Target, a HicB family antitoxin from a type II toxin-antitoxin system of Betaproteobacteria (possibly a single domain): MVTFMAFVRRQADGSCTVEFPDLPGCVAVAAHPEHAGALAGDELARYLAALTQFGEPIPKPSSNAQLAHDPRRGNAELVAFGIDPRLLGLAHALTYHTL

Starting binder, an antibody Fv: VH: EVQLQQSGAELVKPGASVKLSCTASGFTFPSYVIHWVKQRPEQGLEWIGRIFLPVRKAKYDPKFQGKATITADTSSNTAYLQLSSLTSEDTAVYYCARGWSLNYWGQGTTLTVSS VL: DIVLTQSQKFMSTSVGDRVSVTCKASQNVGSYLAWYQQKPGQSPKALIYSAKYQQSGVPDRFTGSGSGTDFTLTISNVQSEDLAEYFCQQDYSTPYTFGGGTKLEIK

Folding the sequences together gives this model.
Amino acid sequence: MVTFMAFVRRQADGSCTVEFPDLPGCVAVAAHPEHAGALAGDELARYLAALTQFGEPIPKPSSNAQLAHDPRRGNAELVAFGIDPRLLGLAHALTYHTL
Amino acid sequence: EVQLQQSGAELVKPGASVKLSCTASGFTFPSYVIHWVKQRPEQGLEWIGRIFLPVRKAKYDPKFQGKATITADTSSNTAYLQLSSLTSEDTAVYYCARGWSLNYWGQGTTLTVSS
Amino acid sequence: DIVLTQSQKFMSTSVGDRVSVTCKASQNVGSYLAWYQQKPGQSPKALIYSAKYQQSGVPDRFTGSGSGTDFTLTISNVQSEDLAEYFCQQDYSTPYTFGGGTKLEIK
């Protein structure tokens, strides 16, 4: 199980953004916040599957403590997403977990 | 706000090569995937390929292998599509798009290959 | 390659109507289907991704449904500005592929 923390933010227009600080450019935008978890999990799975497809190492996740004090967090909520690395070739079967 | 600005229209001769560009702005770069799409009136939309920016490696539709080369320069937030050995079949509008589900599109670049 | 078939090439409707655009995939693509709108002279704009999730800024009258092989884009309360061509696209496996498009005309 590999766990990546995400910054979750509510926007003024009611949408929700989910950004993975350890995975540059890995961002999901949900028009409706209740969909943010599923959409972010799918973005995470696709990003990691692409790394694996190219034979690239998966970045080591930052700790909760490191990200809690990261200047990029601002007012973001920290949420954990877990992925079984044995399922990376099957991106559509990946799951996530929240803390 | 995501903005993708593509290079201007091109008029080129058969047999030449061309390099089209797509620059992202309005958010933190690097974004992680940029696609290229070809559009012709009677053939519709065709996905050429994508580049995964964290490692700057591309994947292509087999139909475009050897025709298209997708590259990127993360320092300038720019992706490129190079098309080689141009023929009249390469005359089209070419779009870049960002996101796995092609969520944001550039304005398109018209390429005309004319003898 | 996964073939996406939009059986209706042209559709005609009136303001206020409900219209459904269909897309059939040649194999199971799960929910990995997107819908795009292309107005004359413009680039495509994303409407729906992952079969049912609206892109930000898309009016609520645009809804997506389906999974597997059969997908529908529904436009309720059609407006004159909905004059466009509508395409489905699968992002389940490469090469990603598009449907042939459905041109919606507004009377």
């Amino acid at each position: 199980m590999v766990t990546f923390m995400a910054f979750v933010r509510r926007q003024a227009d009611g949408s929700c953004t989910v950004e993975f600080p350890d995975l540059p450019g890995c961002v999901a935008v949900a028009a409706h916040p209740e969909h943010a978890g599923a959409l972010a999990g799918d973005e995470l799975a696709r990003y990691l599957a692409a790394l694996t497809q190219f034979g690239e190492p998966i970045p080591k996740p930052s700790s909760n403590a490191q990200l809690a004090h990261d200047p990029r967090r601002g007012n973001a909520e920290l949420v954990a997403f877990g992925i079984d690395p044995r399922l990376l070739g099957l991106a559509h079967a990946l799951t996530y977990h929240t803390l | 706000e995501v903005q993708l600005q593509q290079s201007g229209a091109e008029l080129v001769k058969p047999g030449a090569s061309v390099k089209l560009s797509c620059t992202a702005s309005g958010f933190t770069f690097p974004s992680y995937v940029i696609h290229w799409v070809k559009q012709r009136p009677e053939q519709g939309l065709e996905w050429i390929g994508r580049i995964f920016l964290p490692v700057r490696k591309a994947k292509y539709d087999p139909k475009f292998q050897g025709k298209a080369t997708i590259t990127a320069d993360t320092s300038s937030n720019t992706a490129y599509l190079q098309l080689s050995s141009l023929t009249s079949e390469d005359t089209a509008v070419y779009y870049c798009a960002r996101g796995w589900s092609l969520n944001y599109w550039g304005q398109g670049t018209t390429l005309t290959v004319s003898s | 390659d996964i073939v996406l078939t939009q059986s209706q090439k042209f559709m005609s409707t009136s303001v206020g109507d409900r219209v459904s655009v269909t897309c059939k995939a040649s194999q199971n693509v799960g929910s990995y289907l997107a819908w795009y709108q292309q107005k004359p002279g413009q680039s495509p704009k994303a409407l729906i991704y992952s079969a049912k999730y609206q892109q930000s800024g898309v009016p609520d009258r645009f809804t997506g449904s389906g999974s597997g092989t059969d997908f529908t884009l529904t436009i309720s309360n059609v407006q004159s500005e909905d004059l466009a061509e509508y395409f489905c696209q699968q992002d389940y496996s490469t090469p990603y592929t598009f449907g042939g498009g459905t041109k919606l005309e507004i009377k």

Binder residues carry the prefix H: for the heavy chain or L: for the light chain, and target residues have none. Numbering is sequential along each chain and follows no antibody scheme. All structures and outcomes here are computed, and none has been tested by experiment.

The site is largely helical. At one end, Tyr47, Ala50, Leu51 and Phe54 form a hydrophobic patch that faces CDR-H2. In the middle, H:Trp100 and the light chain meet the charged residues Asp42 and Arg46. Farther along, His35 and Leu39 face CDR-L2, while CDR-H1 lies beside Gly25 and Val27. The starting design serves as the first lead.

## Round 1: CDR-H2 and CDR-L2

Once H:phenylalanine 52 to isoleucine and L:tyrosine 53 to leucine are introduced, the Fv is predicted to become a far weaker binder. The ring of H:Phe52 lies across the hydrophobic patch, and L:Tyr53 rests on His35 and Leu39. Both replacements are hydrophobic but offer less flat surface. The variant cannot be placed reliably on the target, and neither edit can be blamed individually.

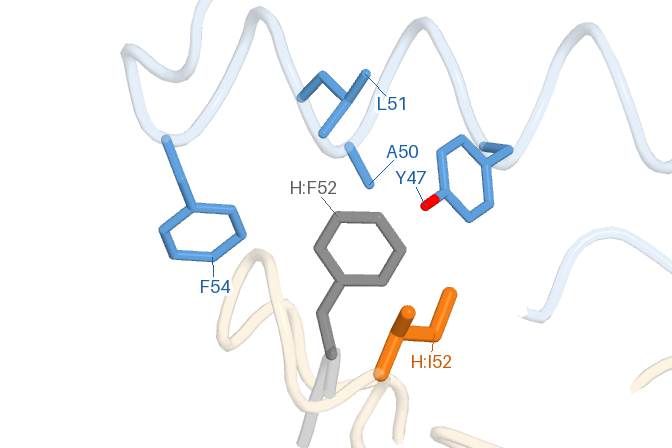
H:Phe52 to isoleucine beside Tyr47, Ala50, Leu51 and Phe54, with the old side chain gray, the new one orange and target residues blue. In every panel, a dashed line is a polar contact in that particular model; some don't hold up in repeat predictions, and the text doesn't count them.

## Round 2: CDR-L1

In the L:tyrosine 32 to arginine variant, the predicted hold on the target is essentially unchanged. The tyrosine hydrogen-bonds to Asp42 and packs against Arg46 and His92. Arginine forms a salt bridge with Asp42, but gives up His92 and brings positive charge close to Arg46. Attraction and repulsion may roughly cancel. The edit is set aside.

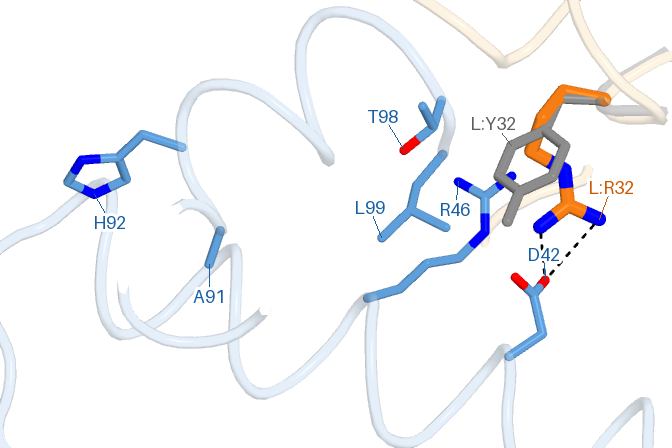
L:Tyr32 to arginine, shown with Asp42, Arg46 and His92.

## Round 3: CDR-H2, CDR-H3 and CDR-L3

Combining H:phenylalanine 52 to tryptophan, H:tryptophan 100 to tyrosine and L:tyrosine 92 to phenylalanine greatly weakens predicted binding. The original rings cover the hydrophobic patch, Arg46 with Ala50, and His92, respectively. All stay aromatic, yet no dependable binding pose emerges. Ring size or shape may matter at one or more of these positions.

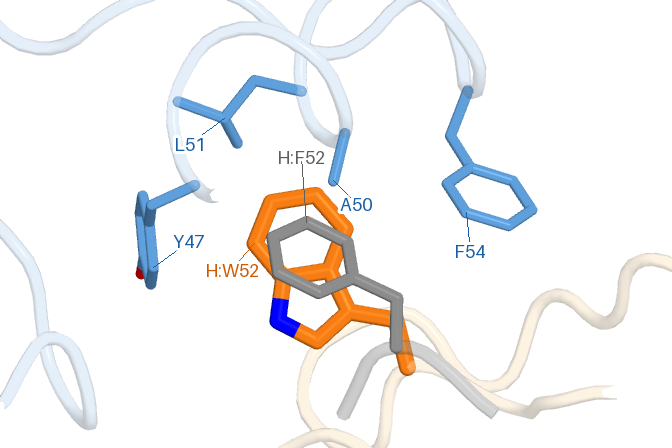
H:Phe52 to tryptophan, shown with Tyr47, Ala50, Leu51 and Phe54.

## Round 4: CDR-H2 and CDR-L2

The variant with H:phenylalanine 52 to glutamate, H:valine 55 to isoleucine and L:tyrosine 53 to phenylalanine should bind far less tightly than the current lead. Its position on the target is uncertain. Glutamate is a plausible culprit, since burying a carboxylate on a hydrophobic patch is costly. However, the added bulk beside Phe54 and Glu56 and the lost hydroxyl near His35 are not tested separately.

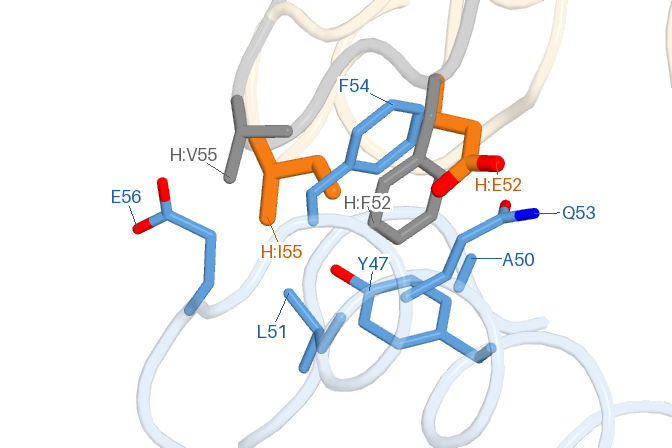
H:Phe52 to glutamate and H:Val55 to isoleucine, laid onto the earlier design's pose near Tyr47, Leu51, Phe54 and Glu56.

## Round 5: Across the light chain

Once L:tyrosine 32 to arginine, L:tyrosine 49 to phenylalanine and L:proline 95 to histidine are introduced, the Fv is predicted to become a tighter binder. L:Arg32 again pairs with Asp42, close to Arg46. Framework residue L:Phe49 stays against Leu39 but loses the tyrosine's hydrogen bond to the Val29 backbone. Position L:95 has no lasting target contact before or after.

Nearby, L:Asp91 gains packing against Arg46, and L:Tyr92 leaves His92. Since arginine alone is neutral, the gain probably involves the other edits or the combination, though the contacts do not show how. All three edits pass into the new lead.

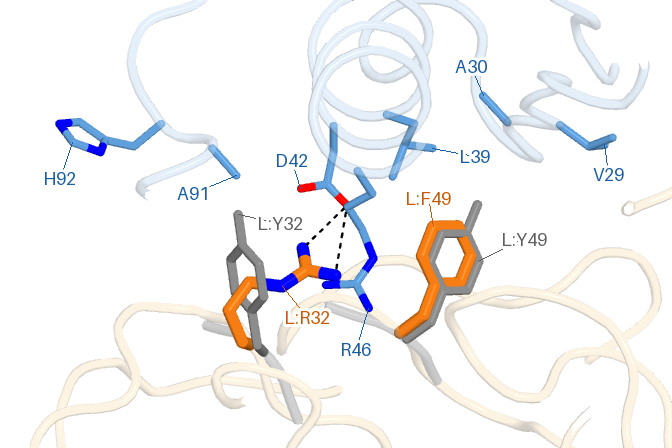
L:Tyr32 to arginine and L:Tyr49 to phenylalanine, shown with Val29, Leu39, Asp42 and Arg46.

## Round 6: CDR-L3

In the L:threonine 94 to arginine variant, the modelled hold on the target is weaker. Threonine only grazes Gln53, whereas arginine packs against it, and H:Lys59 now meets Gln53 and Phe54. The extra contact does not help, perhaps because it gathers positive charges around an uncharged partner. The current lead stands.

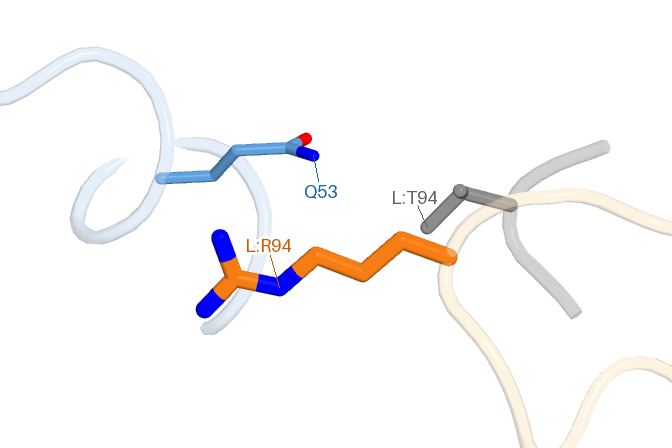
L:Thr94 to arginine, shown with Gln53.

## Round 7: CDR-L1

Changing L:serine 31 to glutamate weakens predicted binding. Neither side chain contacts the target consistently, although on the other chain H:Tyr32 loses touch with Pro24. The contacts offer no clear explanation, and serine is retained.

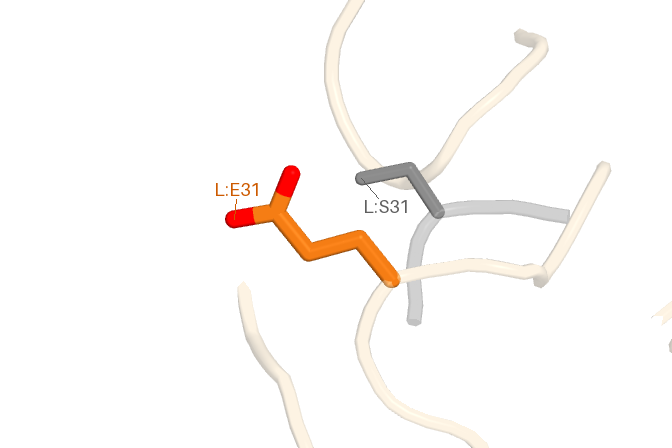
L:Ser31 to glutamate, with no target residue close enough to be drawn.

## Round 8: CDR-H1 and CDR-L1

The variant with H:phenylalanine 29 to glutamine and L:glycine 30 to tyrosine should bind more tightly than the current lead. H:Phe29 packs against Thr17 and Val27. Glutamine keeps Val27 and hydrogen-bonds to Glu19, so an amide may suit this partly polar surface. L:Tyr30 reaches His92, which glycine, lacking a side chain, does not.

H:Lys59 also settles against Phe54, and H:Tyr32 engages Glu43 and Tyr47 as it does in the starting design. The credit cannot be divided between the edits, and both are carried forward.

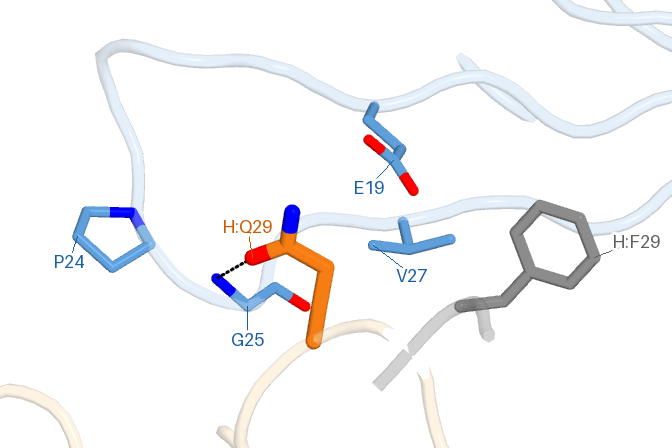
H:Phe29 to glutamine near Glu19, Gly25 and Val27, with the old binder laid onto the new pose.

## Round 9: CDR-H1

Once H:proline 30 to lysine is introduced, the Fv is expected to be neither a tighter nor a weaker binder. Proline sits against Gly25, while lysine only brushes it, and neighbouring H:Gln29 loses its bond to Glu19. Neither contact appears essential. Proline stays.

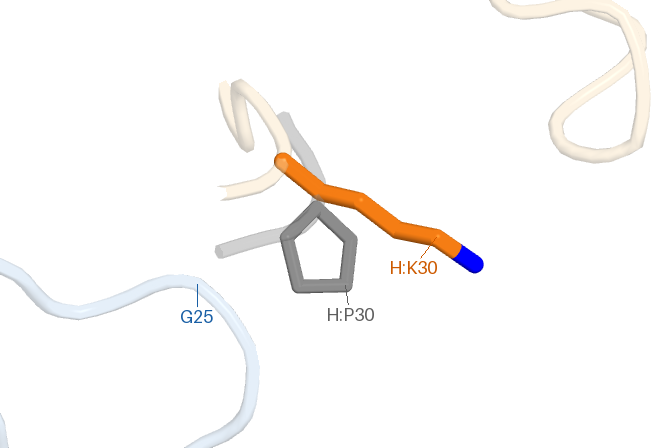
H:Pro30 to lysine, shown with Gly25.

## Round 10: CDR-H1, CDR-H2 and CDR-L1

In the variant with H:glutamine 29 to glutamate, H:valine 55 to glycine and L:tyrosine 30 to phenylalanine, the predicted hold is far weaker. No convincing arrangement of the complex is found. Glutamate could repel Glu19, and glycine removes a side chain from the edge of the hydrophobic patch while possibly loosening CDR-H2. Losing the hydroxyl near His92 seems milder, but no edit is isolated.

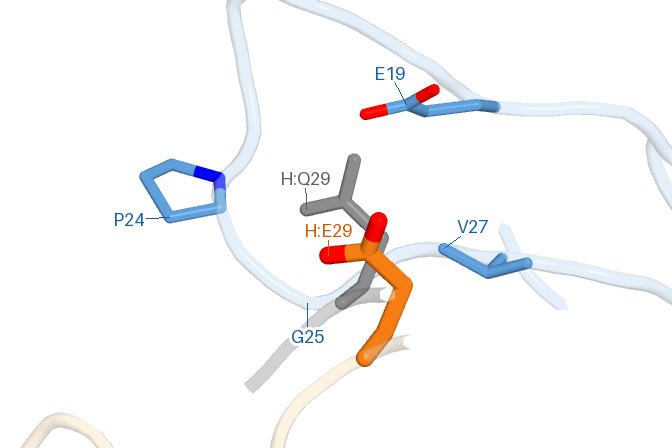
H:Gln29 to glutamate, shown with Glu19, Pro24, Gly25 and Val27.

## Round 11: CDR-H1

Changing H:tyrosine 32 to valine improves predicted binding. Tyrosine packs against Gly25 and Tyr47 and hydrogen-bonds to Glu43. Valine keeps the packing without that bond, and hydrogen bonds from H:Gln29 to Glu19 and from L:Gln54 to His32 also disappear.

Lost bonds cannot readily account for a gain. A reasonable inference is that a compact hydrophobic side chain fits between Gly25 and Tyr47 more comfortably than a long ring. This variant becomes the current lead.

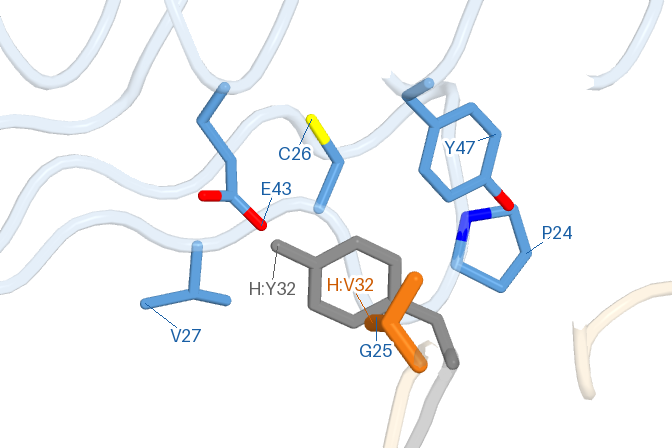
H:Tyr32 to valine, shown with Gly25, Glu43 and Tyr47.

## Round 12: CDR-H1, CDR-H2 and CDR-L1

The variant with H:valine 32 to isoleucine, H:phenylalanine 52 to isoleucine and L:tyrosine 30 to serine should bind about as well as the current lead. H:Ile32 preserves the packing on Gly25 and Tyr47, but H:Ile52 retains only Ala50, and L:Ser30 falls short of His92. The salt bridge from H:Lys57 to Glu56 is also lost.

New contacts may compensate: H:Val55 meets Leu51, and H:Gln29 bonds to the Gly25 backbone. Isoleucine at H:52 is therefore tolerated here, which suggests that the loss in round 1 depends on the accompanying edit or the earlier background. The lead is unchanged.

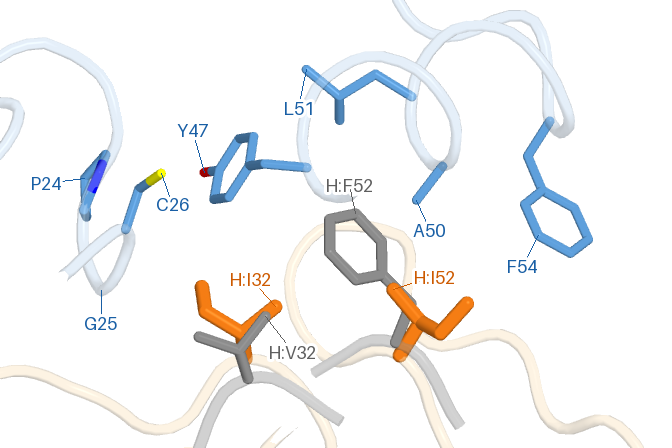
H:Val32 to isoleucine and H:Phe52 to isoleucine, shown with Gly25, Tyr47, Ala50, Leu51 and Phe54.

## Round 13: CDR-H1, CDR-L1 and the light framework

Once H:proline 30 to arginine, L:tyrosine 30 to asparagine and L:phenylalanine 49 to tyrosine are introduced, predicted binding is neither tighter nor weaker. Arginine gives up proline's faint contact with Gly25, asparagine only skims His92, and the restored tyrosine still packs against Leu39. The hydroxyl at L:49 seems to matter little here. None of the edits is kept.

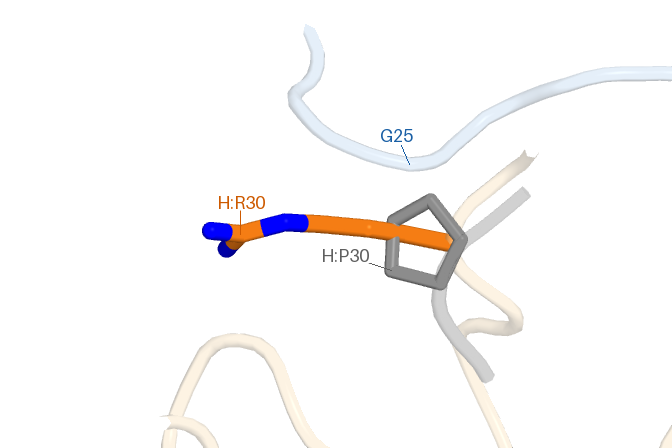
H:Pro30 to arginine, shown with Gly25.

## Round 14: CDR-H1 and CDR-L1

In the variant with H:isoleucine 34 to serine and L:serine 31 to glutamate, the computed hold is about the same. Neither position has a persistent target contact before or after. The glutamate's penalty in round 7 thus seems to depend on context, for reasons the contacts leave open. The current lead remains.

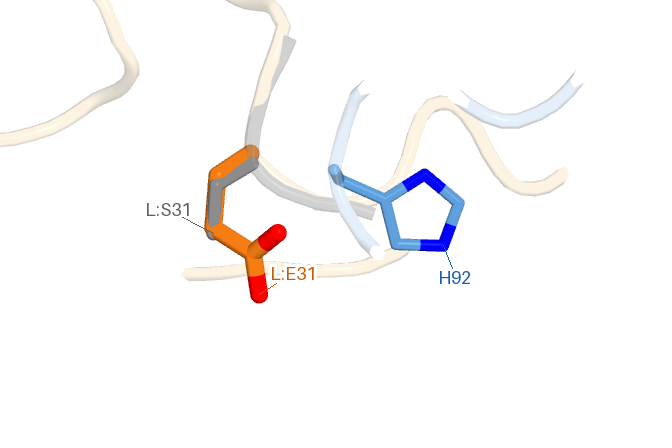
L:Ser31 to glutamate, shown with His92.

## Round 15: CDR-H2 and CDR-L1

Combining H:alanine 58 to threonine with L:tyrosine 30 to glycine has no appreciable effect on predicted binding. Threonine, like alanine, only just reaches Phe54, and glycine abandons His92. H:Gln29 regains its bond to Glu19, while the H:Lys57 salt bridge and the L:Asp91 backbone bond to Arg46 lapse. The ring at L:30 looks dispensable in this background, though the lead keeps it.

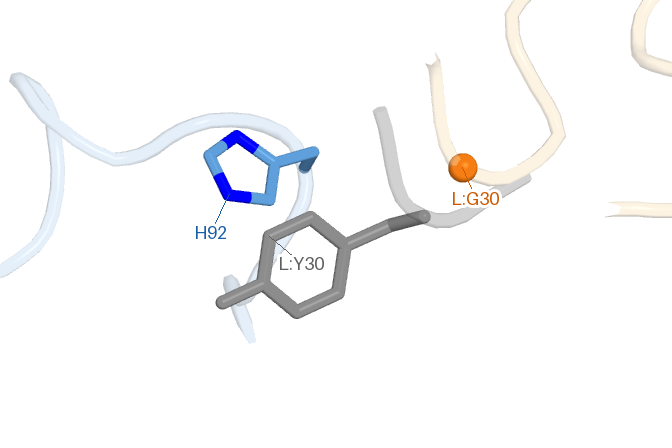
L:Tyr30 to glycine, shown with His92.

## Round 16: CDR-L1, CDR-L2 and the light framework

The variant with L:tyrosine 30 to glutamine, L:phenylalanine 49 to leucine and L:tyrosine 53 to methionine should bind about as well as the current lead. Glutamine loses His92 and leucine loses Leu39, but flexible methionine covers His35 and Leu39 as tyrosine does. Around Arg46, a new hydrogen bond from L:Tyr96 appears as the L:Asp91 backbone bond goes. Aromatic rings seem optional on this flank. The edits are not adopted.

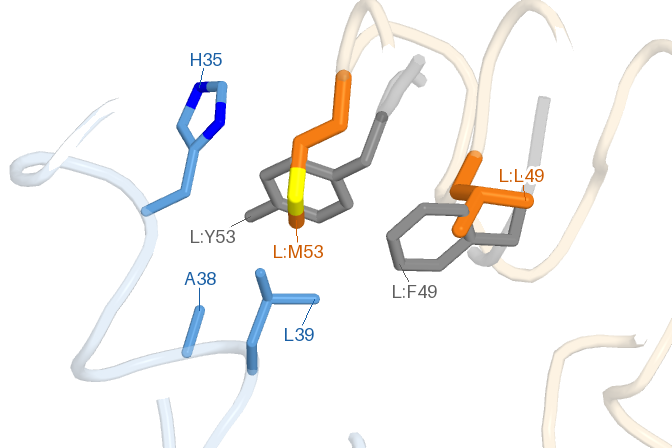
L:Tyr53 to methionine and L:Phe49 to leucine, shown with His35, Ala38 and Leu39.

## Round 17: CDR-L2

Once L:glutamine 54 to arginine is introduced, the Fv is predicted to bind much as before. Neither residue makes regular contact with the target, so the added charge probably faces solvent. Elsewhere, H:Lys59 gains a contact with Gln53. Glutamine stays.

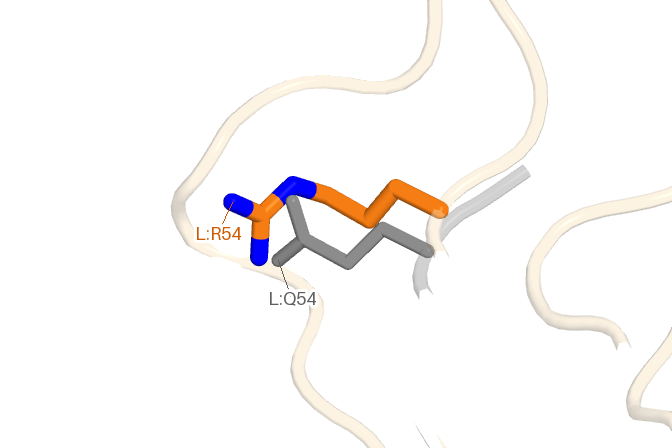
L:Gln54 to arginine, with no target residue close enough to be drawn.

## Round 18: CDR-L2 and CDR-L3

In the variant with L:serine 50 to threonine and L:aspartate 91 to proline, the predicted hold is essentially unchanged. Position L:50 stays at the fringe of Asp42. Proline removes the salt bridge to Arg46 but preserves the backbone hydrogen bond, so the charge pair appears unnecessary here. The lead is retained.

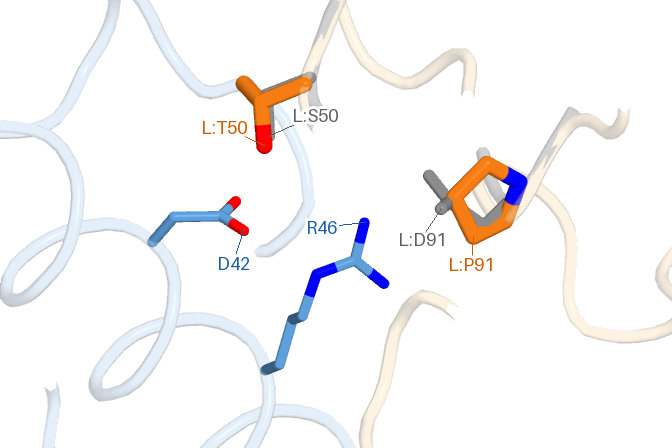
L:Asp91 to proline and L:Ser50 to threonine, shown with Asp42 and Arg46.

## The resulting design

The best design overall is the lead from round 11: VH: EVQLQQSGAELVKPGASVKLSCTASGFTQPSVVIHWVKQRPEQGLEWIGRIFLPVRKAKYDPKFQGKATITADTSSNTAYLQLSSLTSEDTAVYYCARGWSLNYWGQGTTLTVSS VL: DIVLTQSQKFMSTSVGDRVSVTCKASQNVYSRLAWYQQKPGQSPKALIFSAKYQQSGVPDRFTGSGSGTDFTLTISNVQSEDLAEYFCQQDYSTHYTFGGGTKLEIK

It differs from the start by H:Gln29, H:Val32, L:Tyr30, L:Arg32, L:Phe49 and L:His95. Its interface is modelled with confidence, and it is predicted to bind far more tightly than the starting Fv.

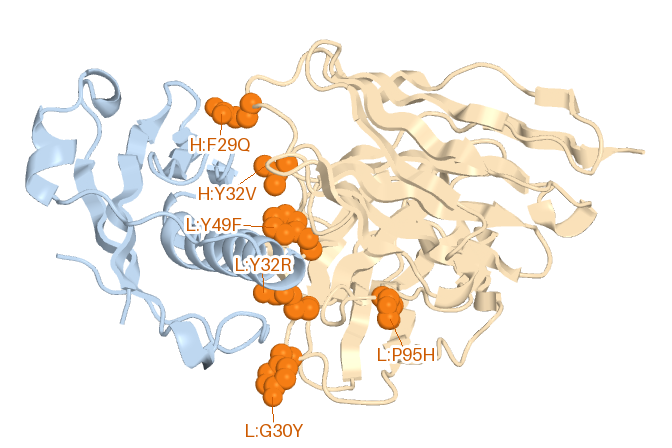
The whole final complex, with the target pale blue, the binder pale orange and side chains that differ from the start as orange spheres.

## What the target wants

The predictions favor hydrophobic cover over Tyr47, Ala50, Leu51 and Phe54. H:Phe52 supplies it, flanked by H:Pro54, H:Val55 and the lysines H:Lys57 and H:Lys59, with H:Lys57 also pairing with Glu56. Beside Gly25 and Tyr47, they favor a compact hydrophobic residue at H:32, where valine is the only edit to give a gain by itself. Glutamine suits H:29, near Val27 and Glu19, although its benefit is never isolated.

In the middle, the favored arrangement places H:Trp100 against Arg46 and Ala50, arginine or tyrosine at L:32 toward Asp42, and the L:91 backbone toward Arg46. His35 and Leu39 accept tyrosine or methionine at L:53, while L:30 and L:49 tolerate varied side chains.

The predictions argue against arginine at L:94 and give no reason to add glutamate at L:31. They also counsel caution with glutamate at H:29 or H:52, tryptophan at H:52, glycine at H:55 and a smaller ring at H:100, although these appear only in combinations. Every large predicted loss includes an edit at H:52 or H:55, so the face of CDR-H2 that meets the hydrophobic patch deserves the most care.